Scientist: The target is an endonuclease from Bacteroidota: MDIFVYILFSIKDDDRFEFGFASDLETRIKAHNQGLSPLTKNFRPWKLFATKKVETRSQAAIMVKDLRRMKSKDGMVIYMLQNDFVVSKE

The starting antibody Fv, with heavy (HC) and light (LC) chains each numbered sequentially, is: VH: QVQLQQSGADLVRPGASVKLSCTASGFEFTDFSMHWVKQRPEQGLEWIGRIYPGNGDTKYAPKFQDKATLTADTSSNTAYLQLSSLTSEDTAVYYCGRTSSLGSWGQGTTLTVSS VL: DIVMTQSQKLMSTSVGDRVSITCKASQIVYFFVAWYQQKPGQSPKPLIYLAFFRHTGVPDRFTGSGSGTDFTLTINNVQSDDLADYFCLQHSDDVQTFGAGTKLELK

A model of the two together, with the target as the first chain:
Amino acid sequence: MDIFVYILFSIKDDDRFEFGFASDLETRIKAHNQGLSPLTKNFRPWKLFATKKVETRSQAAIMVKDLRRMKSKDGMVIYMLQNDFVVSKE
Amino acid sequence: QVQLQQSGADLVRPGASVKLSCTASGFEFTDFSMHWVKQRPEQGLEWIGRIYPGNGDTKYAPKFQDKATLTADTSSNTAYLQLSSLTSEDTAVYYCGRTSSLGSWGQGTTLTVSS
Amino acid sequence: DIVMTQSQKLMSTSVGDRVSITCKASQIVYFFVAWYQQKPGQSPKPLIYLAFFRHTGVPDRFTGSGSGTDFTLTINNVQSDDLADYFCLQHSDDVQTFGAGTKLELK
Repeated sequence: MDIFVYILFSIKDDDRFEFGFASDLETRIKAHNQGLSPLTKNFRPWKLFATKKVETRSQAAIMVKDLRRMKSKDGMVIYMLQNDFVVSKE
Repeated sequence: QVQLQQSGADLVRPGASVKLSCTASGFEFTDFSMHWVKQRPEQGLEWIGRIYPGNGDTKYAPKFQDKATLTADTSSNTAYLQLSSLTSEDTAVYYCGRTSSLGSWGQGTTLTVSS
Repeated sequence: DIVMTQSQKLMSTSVGDRVSITCKASQIVYFFVAWYQQKPGQSPKPLIYLAFFRHTGVPDRFTGSGSGTDFTLTINNVQSDDLADYFCLQHSDDVQTFGAGTKLELK
């Protein structure tokens, strides 16, 4: 089963990013856009910015924790590039 | 639908001050940054600064630090740009916009500074 | 301040052509570049955000590319309605800056 670390951005405020992991990205993004999370509902809609496929939930959790520690959007991008995230262009 | 409705054109004399307004609707005003942009005839766009209405935090471009003051009134969902000590160099169209990528723009306010 | 350089101030084209408008940052801005279209008497219209993504309602013939310091807005199959001024913006830094613009006109 594939596990993806994901980075979303808000279409309303494209300086806002959210991080998580899921095996089913489309279902997870749909849940955010349906307002099922208090932290994300006010900045809907959300769109996929980048993903990284990982082997385990433990690896995914570590990467999400690392992303959340970044204090700037520059730090987030550097992390993405160092860890071979795939940027969504559509 | 996001809307940014700006105040009407204004004609002012040099040395005066003016306060331009931008009234927002269609989104939670306190959740997003509001930005101001200047455009002079035959010139490009200049970013003036931004305010977060939710906490009043501001940032200005250095050239506008002593010219512009940004404020917001959360009860009326209105952002304001105050320009002081007006000169002919302040004659321009002023836009408000939402978020740092400026994905929504107001219609612009023409300010004319003339004797 | 980060300088955004649009080296071509004026580009002449024909309907149906492919046009590339460039923007170069004086420092790394990663993906934090937006593109706008402006016609006389109008507010700038958002085209592209985060270097790649089209705003709602922007035709597929507009594409954004680049990262780091070098960015391109490409217009495929230019239409007469595309004749306008085009600006880039960086919002990587707290102090944001626009390019000086590129005017696209018909030959």

Colleague: All structures and binding effects here are computed predictions, not laboratory measurements.

Scientist: LC H91 hydrogen-bonds to target D15 and K73. What's the verdict on LC H91Q?

Colleague: Neutral, with predicted binding about unchanged, so histidine stays. Glutamine keeps only the backbone hydrogen bond to K73, suggesting histidine's side-chain bonds add little.

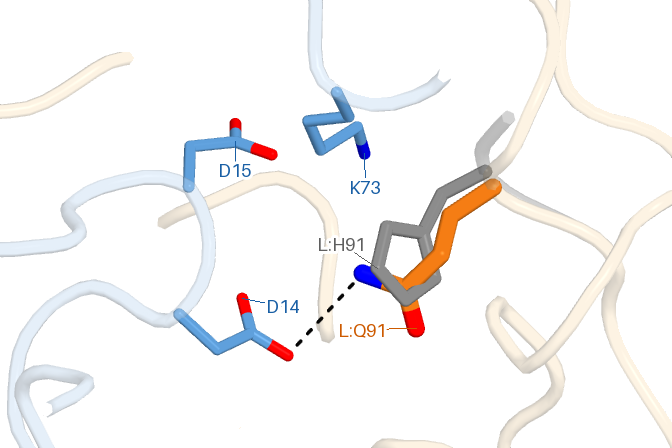
LC H91Q by target D14, D15 and K73, with the old side chain gray, the new orange and the target blue. Each close-up shows one of several predicted models, with close polar atoms joined by dashes; the text counts only contacts that most of the models share.

Scientist: LC F32 touches target F17, K73 and V77; LC Y49 touches F9 and D14; LC F53 touches F9, K47, F49 and S88. How do LC F32Y, Y49T and F53S together rank?

Colleague: Far below the start in predicted binding. No reliable pose emerges. Losing two aromatic rings may be responsible, but no mutation is isolated.

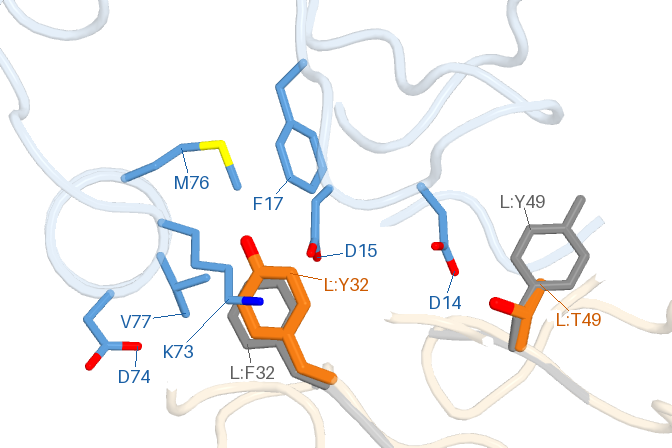
LC F32Y and Y49T laid onto the earlier pose, near target D14, F17, K73 and V77.

Scientist: LC F31 rests against target F49, V77 and V87. Is binding preserved with LC F31Y?

Colleague: Preserved and improved in the prediction, so it's carried forward. Tyrosine covers the same hydrophobic patch, and the contacts don't explain the gain.

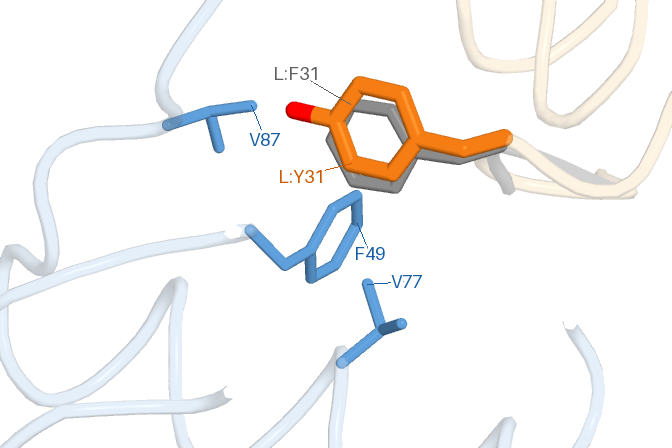
LC F31Y beside target F49, V77 and V87.

Scientist: HC D31 touches target F43 and makes a backbone hydrogen bond to R16. What about HC D31H?

Colleague: Neutral for modelled binding, so aspartate stays. Histidine keeps both contacts and adds target N42. A backbone bond probably depends little on the side chain.

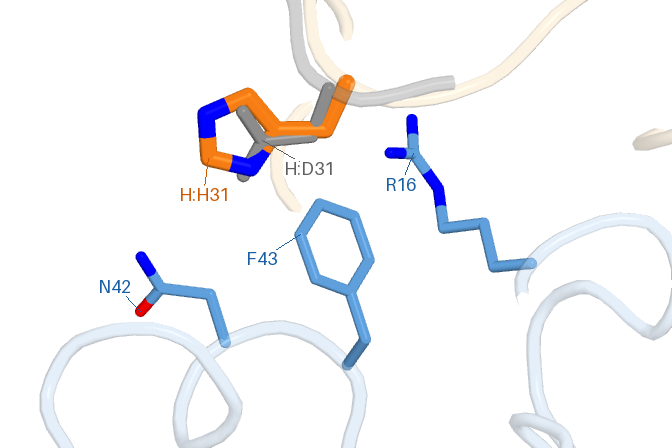
HC D31H near target R16, N42 and F43.

Scientist: HC T99 lies against target D13. Changing it alongside that aspartate and the tyrosine on target F9 and D14, where do HC D31M, HC T99K and LC Y49W rank?

Colleague: Far below the best design so far, by prediction, with no dependable pose. The larger side chains may crowd the interface, though their effects can't be separated.

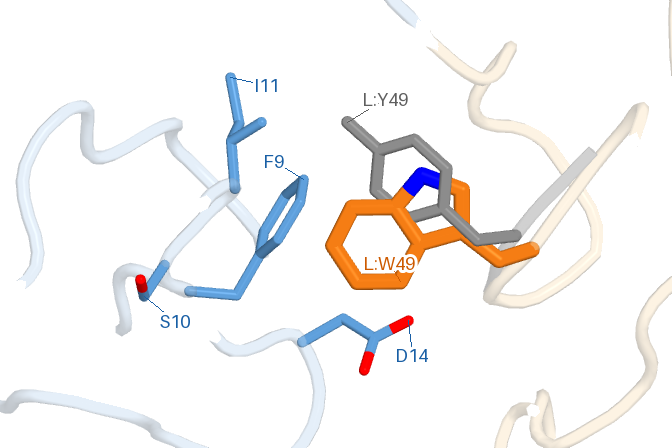
LC Y49W near target F9, I11 and D14.

Scientist: HC S100, in CDR-H3, hydrogen-bonds to target D15. Does binding hold with HC S100P?

Colleague: No, it's predicted to fall. Proline touches target D14 instead, and other HC contacts with D13, R16 and F43 go. It lacks the hydroxyl and may reshape the loop.

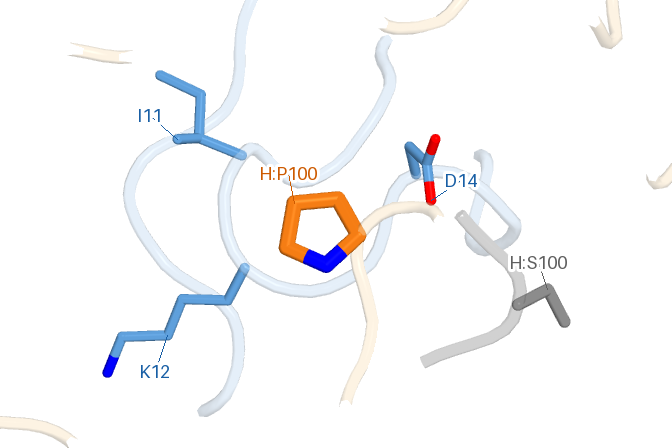
HC S100P by target I11, K12 and D14, with the old binder laid onto the new pose.

Scientist: Framework residue LC Y49 sits against target F9 and D14. What's the verdict on LC Y49H?

Colleague: Favourable: predicted binding improves, and it's kept. Histidine retains both contacts and adds a hydrogen bond to D14. The smaller ring may simply fit better.

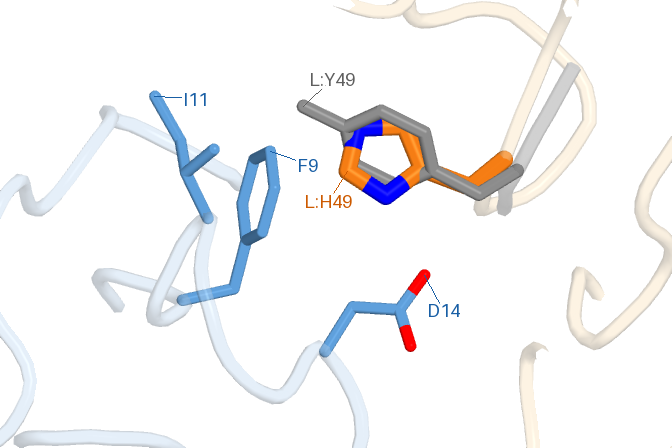
LC Y49H beside target F9, I11 and D14.

Scientist: HC F32 touches target K12, D13 and F43, LC Y31 covers the hydrophobic patch, and LC S92 hydrogen-bonds to target D74. How do HC F32D, LC Y31F and LC S92Q rank together?

Colleague: Far lower in modelled binding. Aspartate lands near target D13, probably repelling it, and glutamine only grazes K73 and D74. Phenylalanine keeps its contacts but reverses an earlier gain. Any could contribute.

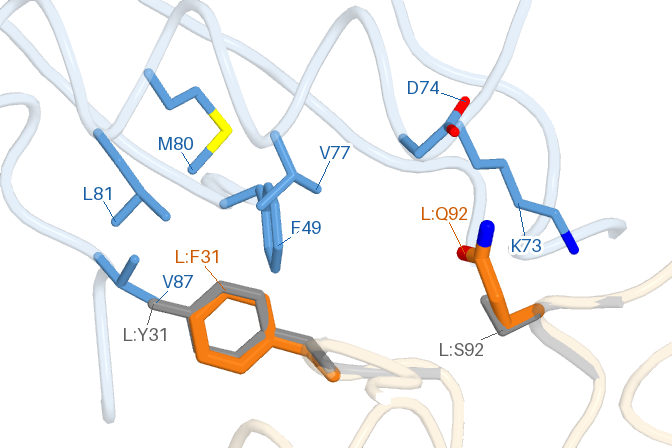
LC Y31F and S92Q near target F49, K73, D74, V77 and V87.

Scientist: LC Y30 lies along a target helix, on D74, V77 and I78. Is binding preserved with LC Y30T?

Colleague: No, it's expected to weaken. Threonine reaches only V77, and seems too short to span that surface.

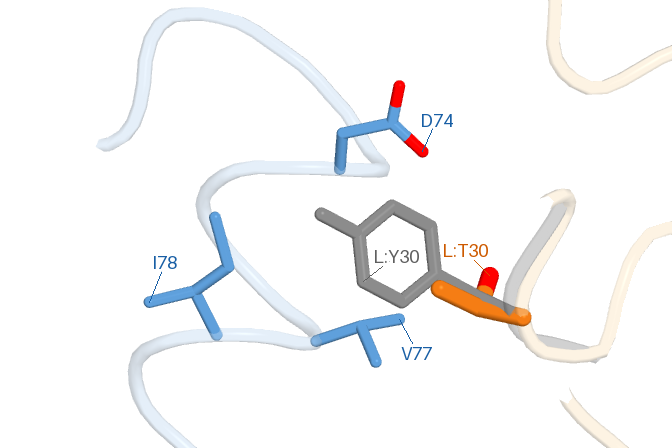
LC Y30T by target D74, V77 and I78.

Scientist: Take that tyrosine again, plus LC Y31 and F53, whose contacts share target F49. What's the verdict on LC Y30H, Y31L and F53P?

Colleague: Unfavourable, with much weaker predicted binding. They keep only target V77, F49 and F9, respectively. The combined loss of hydrophobic packing is the likely cause.

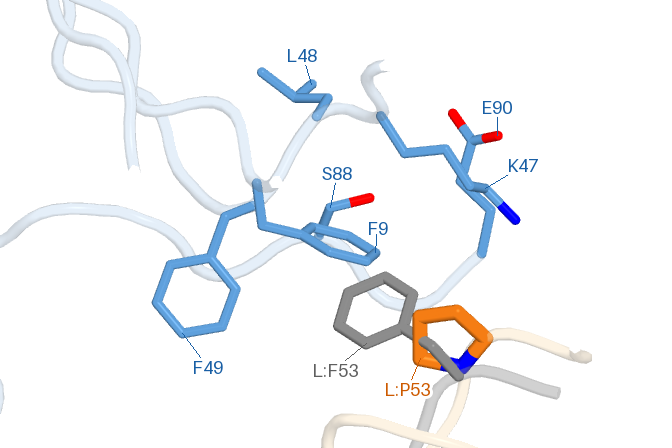
LC F53P near target F9, K47, F49 and S88.

Scientist: HC F32 contacts target K12, D13 and F43, HC G103 has no steady partner, and LC H91 bonds to target D15 and K73. Where do HC F32Y, HC G103N and LC H91K rank?

Colleague: Above the best design so far in predicted binding, so all are kept. Tyrosine holds the same contacts, and asparagine hydrogen-bonds to target K12's backbone. Lysine forms salt bridges with target D14 and D15, plausibly outweighing repulsion from nearby K73. None earns the credit alone.

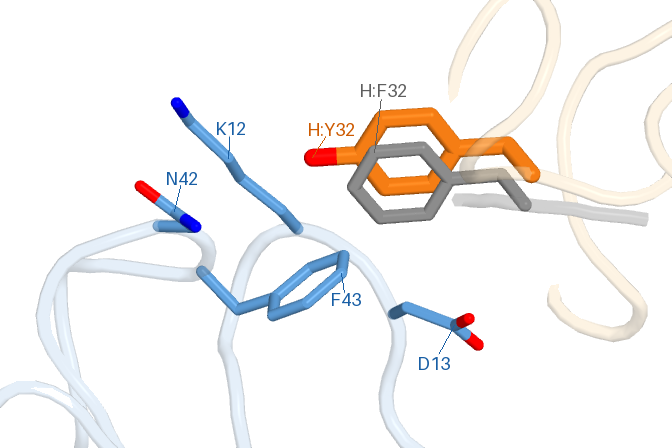
HC F32Y beside target K12, D13 and F43.

Scientist: HC T99 rests on target D13. Is binding preserved with HC T99I?

Colleague: No, it's predicted to drop sharply. Isoleucine loses D13 and only brushes D14. A bulkier, nonpolar side chain probably suits this acidic loop poorly.

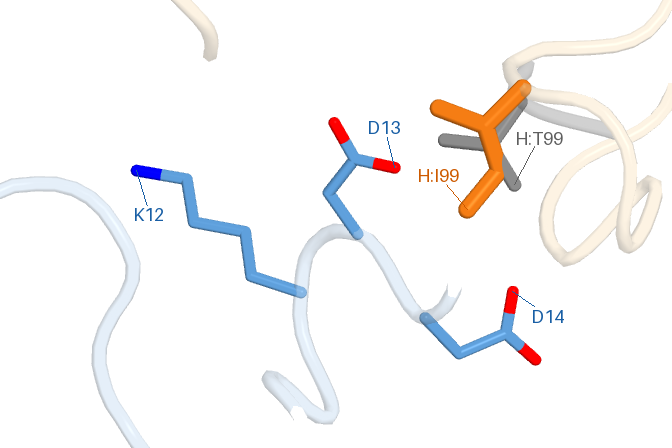
HC T99I near target K12, D13 and D14.

Scientist: HC Y52, in CDR-H2, has no steady target contact. What's the verdict on HC Y52N?

Colleague: Favourable: computed binding improves, so it's carried forward. Asparagine has no steady partner either, leaving the gain unexplained.

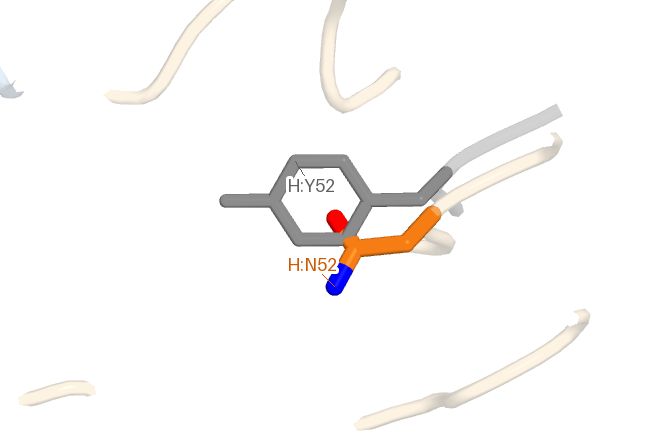
HC Y52N, with no target residue close enough to draw.

Scientist: LC K91 pairs with target D14 and D15. How does LC K91F rank?

Colleague: Far lower in predicted binding. The backbone bond to target K73 survives, but the salt bridges go. Since glutamine matched histidine in an earlier round, placing a nonpolar ring beside the acids may hurt beyond the lost charge.

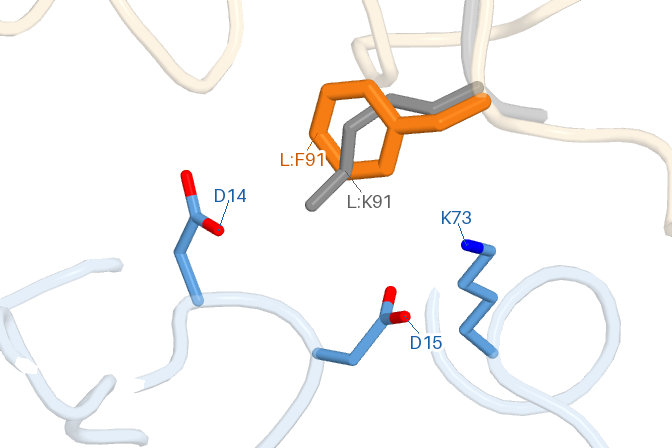
LC K91F by target D14, D15 and K73.

Scientist: LC F52 touches target V87 and K89, while LC H55 and Q96 lack steady contacts. Does binding hold with LC F52S, H55W and Q96S?

Colleague: It's predicted to improve, and all are kept. LC S52 skims target S88 and E90, LC W55 grazes I11, and LC S96 has no steady partner. Such faint contacts don't explain it.

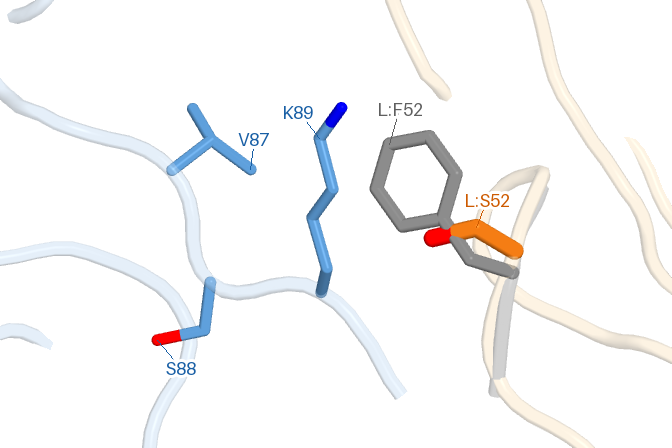
LC F52S near target V87, S88 and K89.

Scientist: LC L50 nestles against target F9, D14 and F49. What's the verdict on LC L50F?

Colleague: Unfavourable, with far weaker modelled binding. Phenylalanine keeps those contacts and adds target F17, so contacts alone don't account for it. The ring may be too bulky.

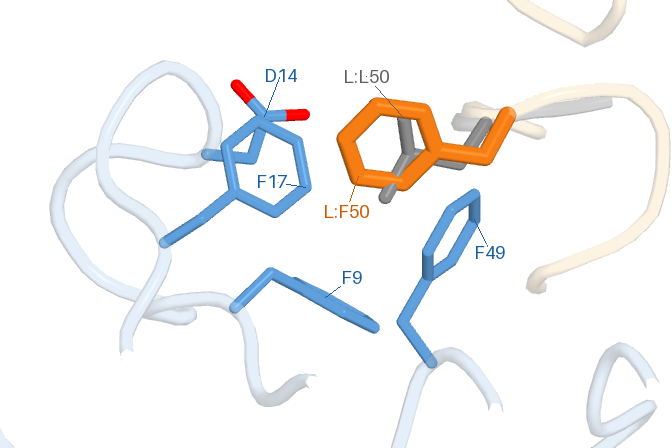
LC L50F among target F9, D14, F17 and F49.

Scientist: HC Y32 covers target K12, D13 and F43. Where does HC Y32N rank?

Colleague: Far below the best design so far, by prediction. Asparagine makes no lasting contact, suggesting this site needs a ring's reach and breadth.

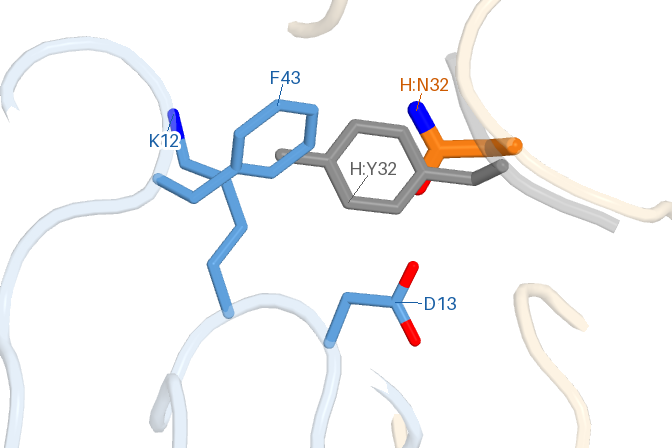
HC Y32N near target K12, D13 and F43.

Scientist: LC H49 touches target F9 and hydrogen-bonds to D14. Is binding preserved with LC H49I?

Colleague: Yes, essentially, in the prediction, so histidine stays. Isoleucine touches only D14, without the hydrogen bond. Histidine's advantage over tyrosine may therefore owe more to size than to that bond.

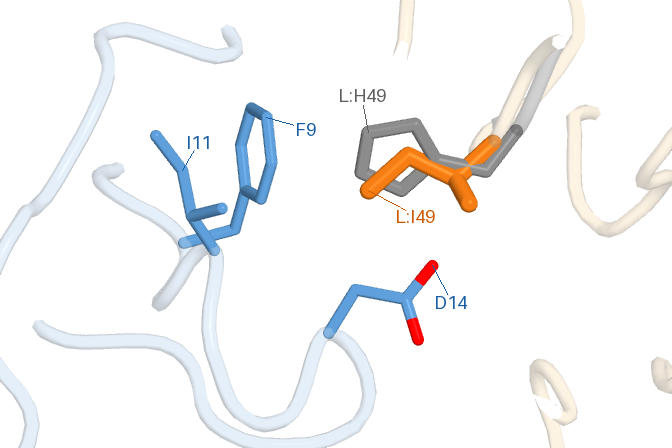
LC H49I beside target F9, I11 and D14.

Scientist: Which design is best overall?

Colleague: The one carrying HC F32Y, Y52N and G103N with LC F31Y, Y49H, F52S, H55W, H91K and Q96S. It has a confidently modelled interface and is predicted to bind far better than the start: VH: QVQLQQSGADLVRPGASVKLSCTASGFEFTDYSMHWVKQRPEQGLEWIGRINPGNGDTKYAPKFQDKATLTADTSSNTAYLQLSSLTSEDTAVYYCGRTSSLNSWGQGTTLTVSS VL: DIVMTQSQKLMSTSVGDRVSITCKASQIVYYFVAWYQQKPGQSPKPLIHLASFRWTGVPDRFTGSGSGTDFTLTINNVQSDDLADYFCLQKSDDVSTFGAGTKLELK

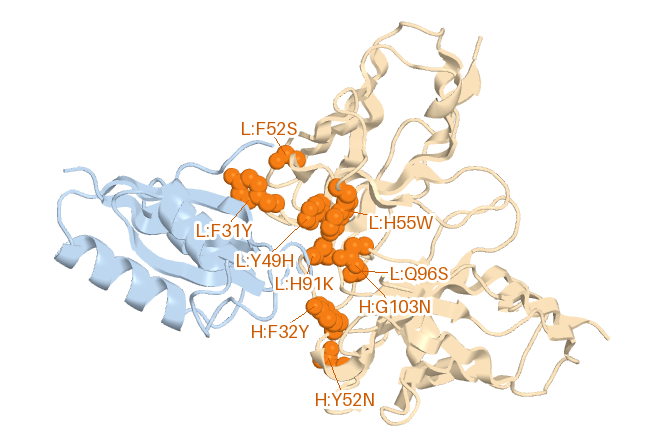
The final complex, with the target pale blue, the binder pale orange and mutated side chains as orange spheres.

Scientist: So what does this target want from a binder?

Colleague: Along the target's K12 to R16 loop, the predictions favour polar partners: lysine at LC 91 for the acids, small hydroxyl side chains at HC 99 and 100, and hydrogen bonds to the target's backbone from HC R98 and N103. An aromatic ring at HC 32 spans that loop and target F43.

On the target's hydrophobic helix and strand surfaces, they favour tyrosines at LC 30 and 31, leucine at LC 50 and a medium-sized residue at LC 49. The rings at LC 32 and 53 look worth keeping, though they change only alongside other mutations.

The predictions argue against shrinking the rings at HC 32 or LC 30, proline at HC 100, and bulky nonpolar replacements at HC 99, LC 50 or LC 91.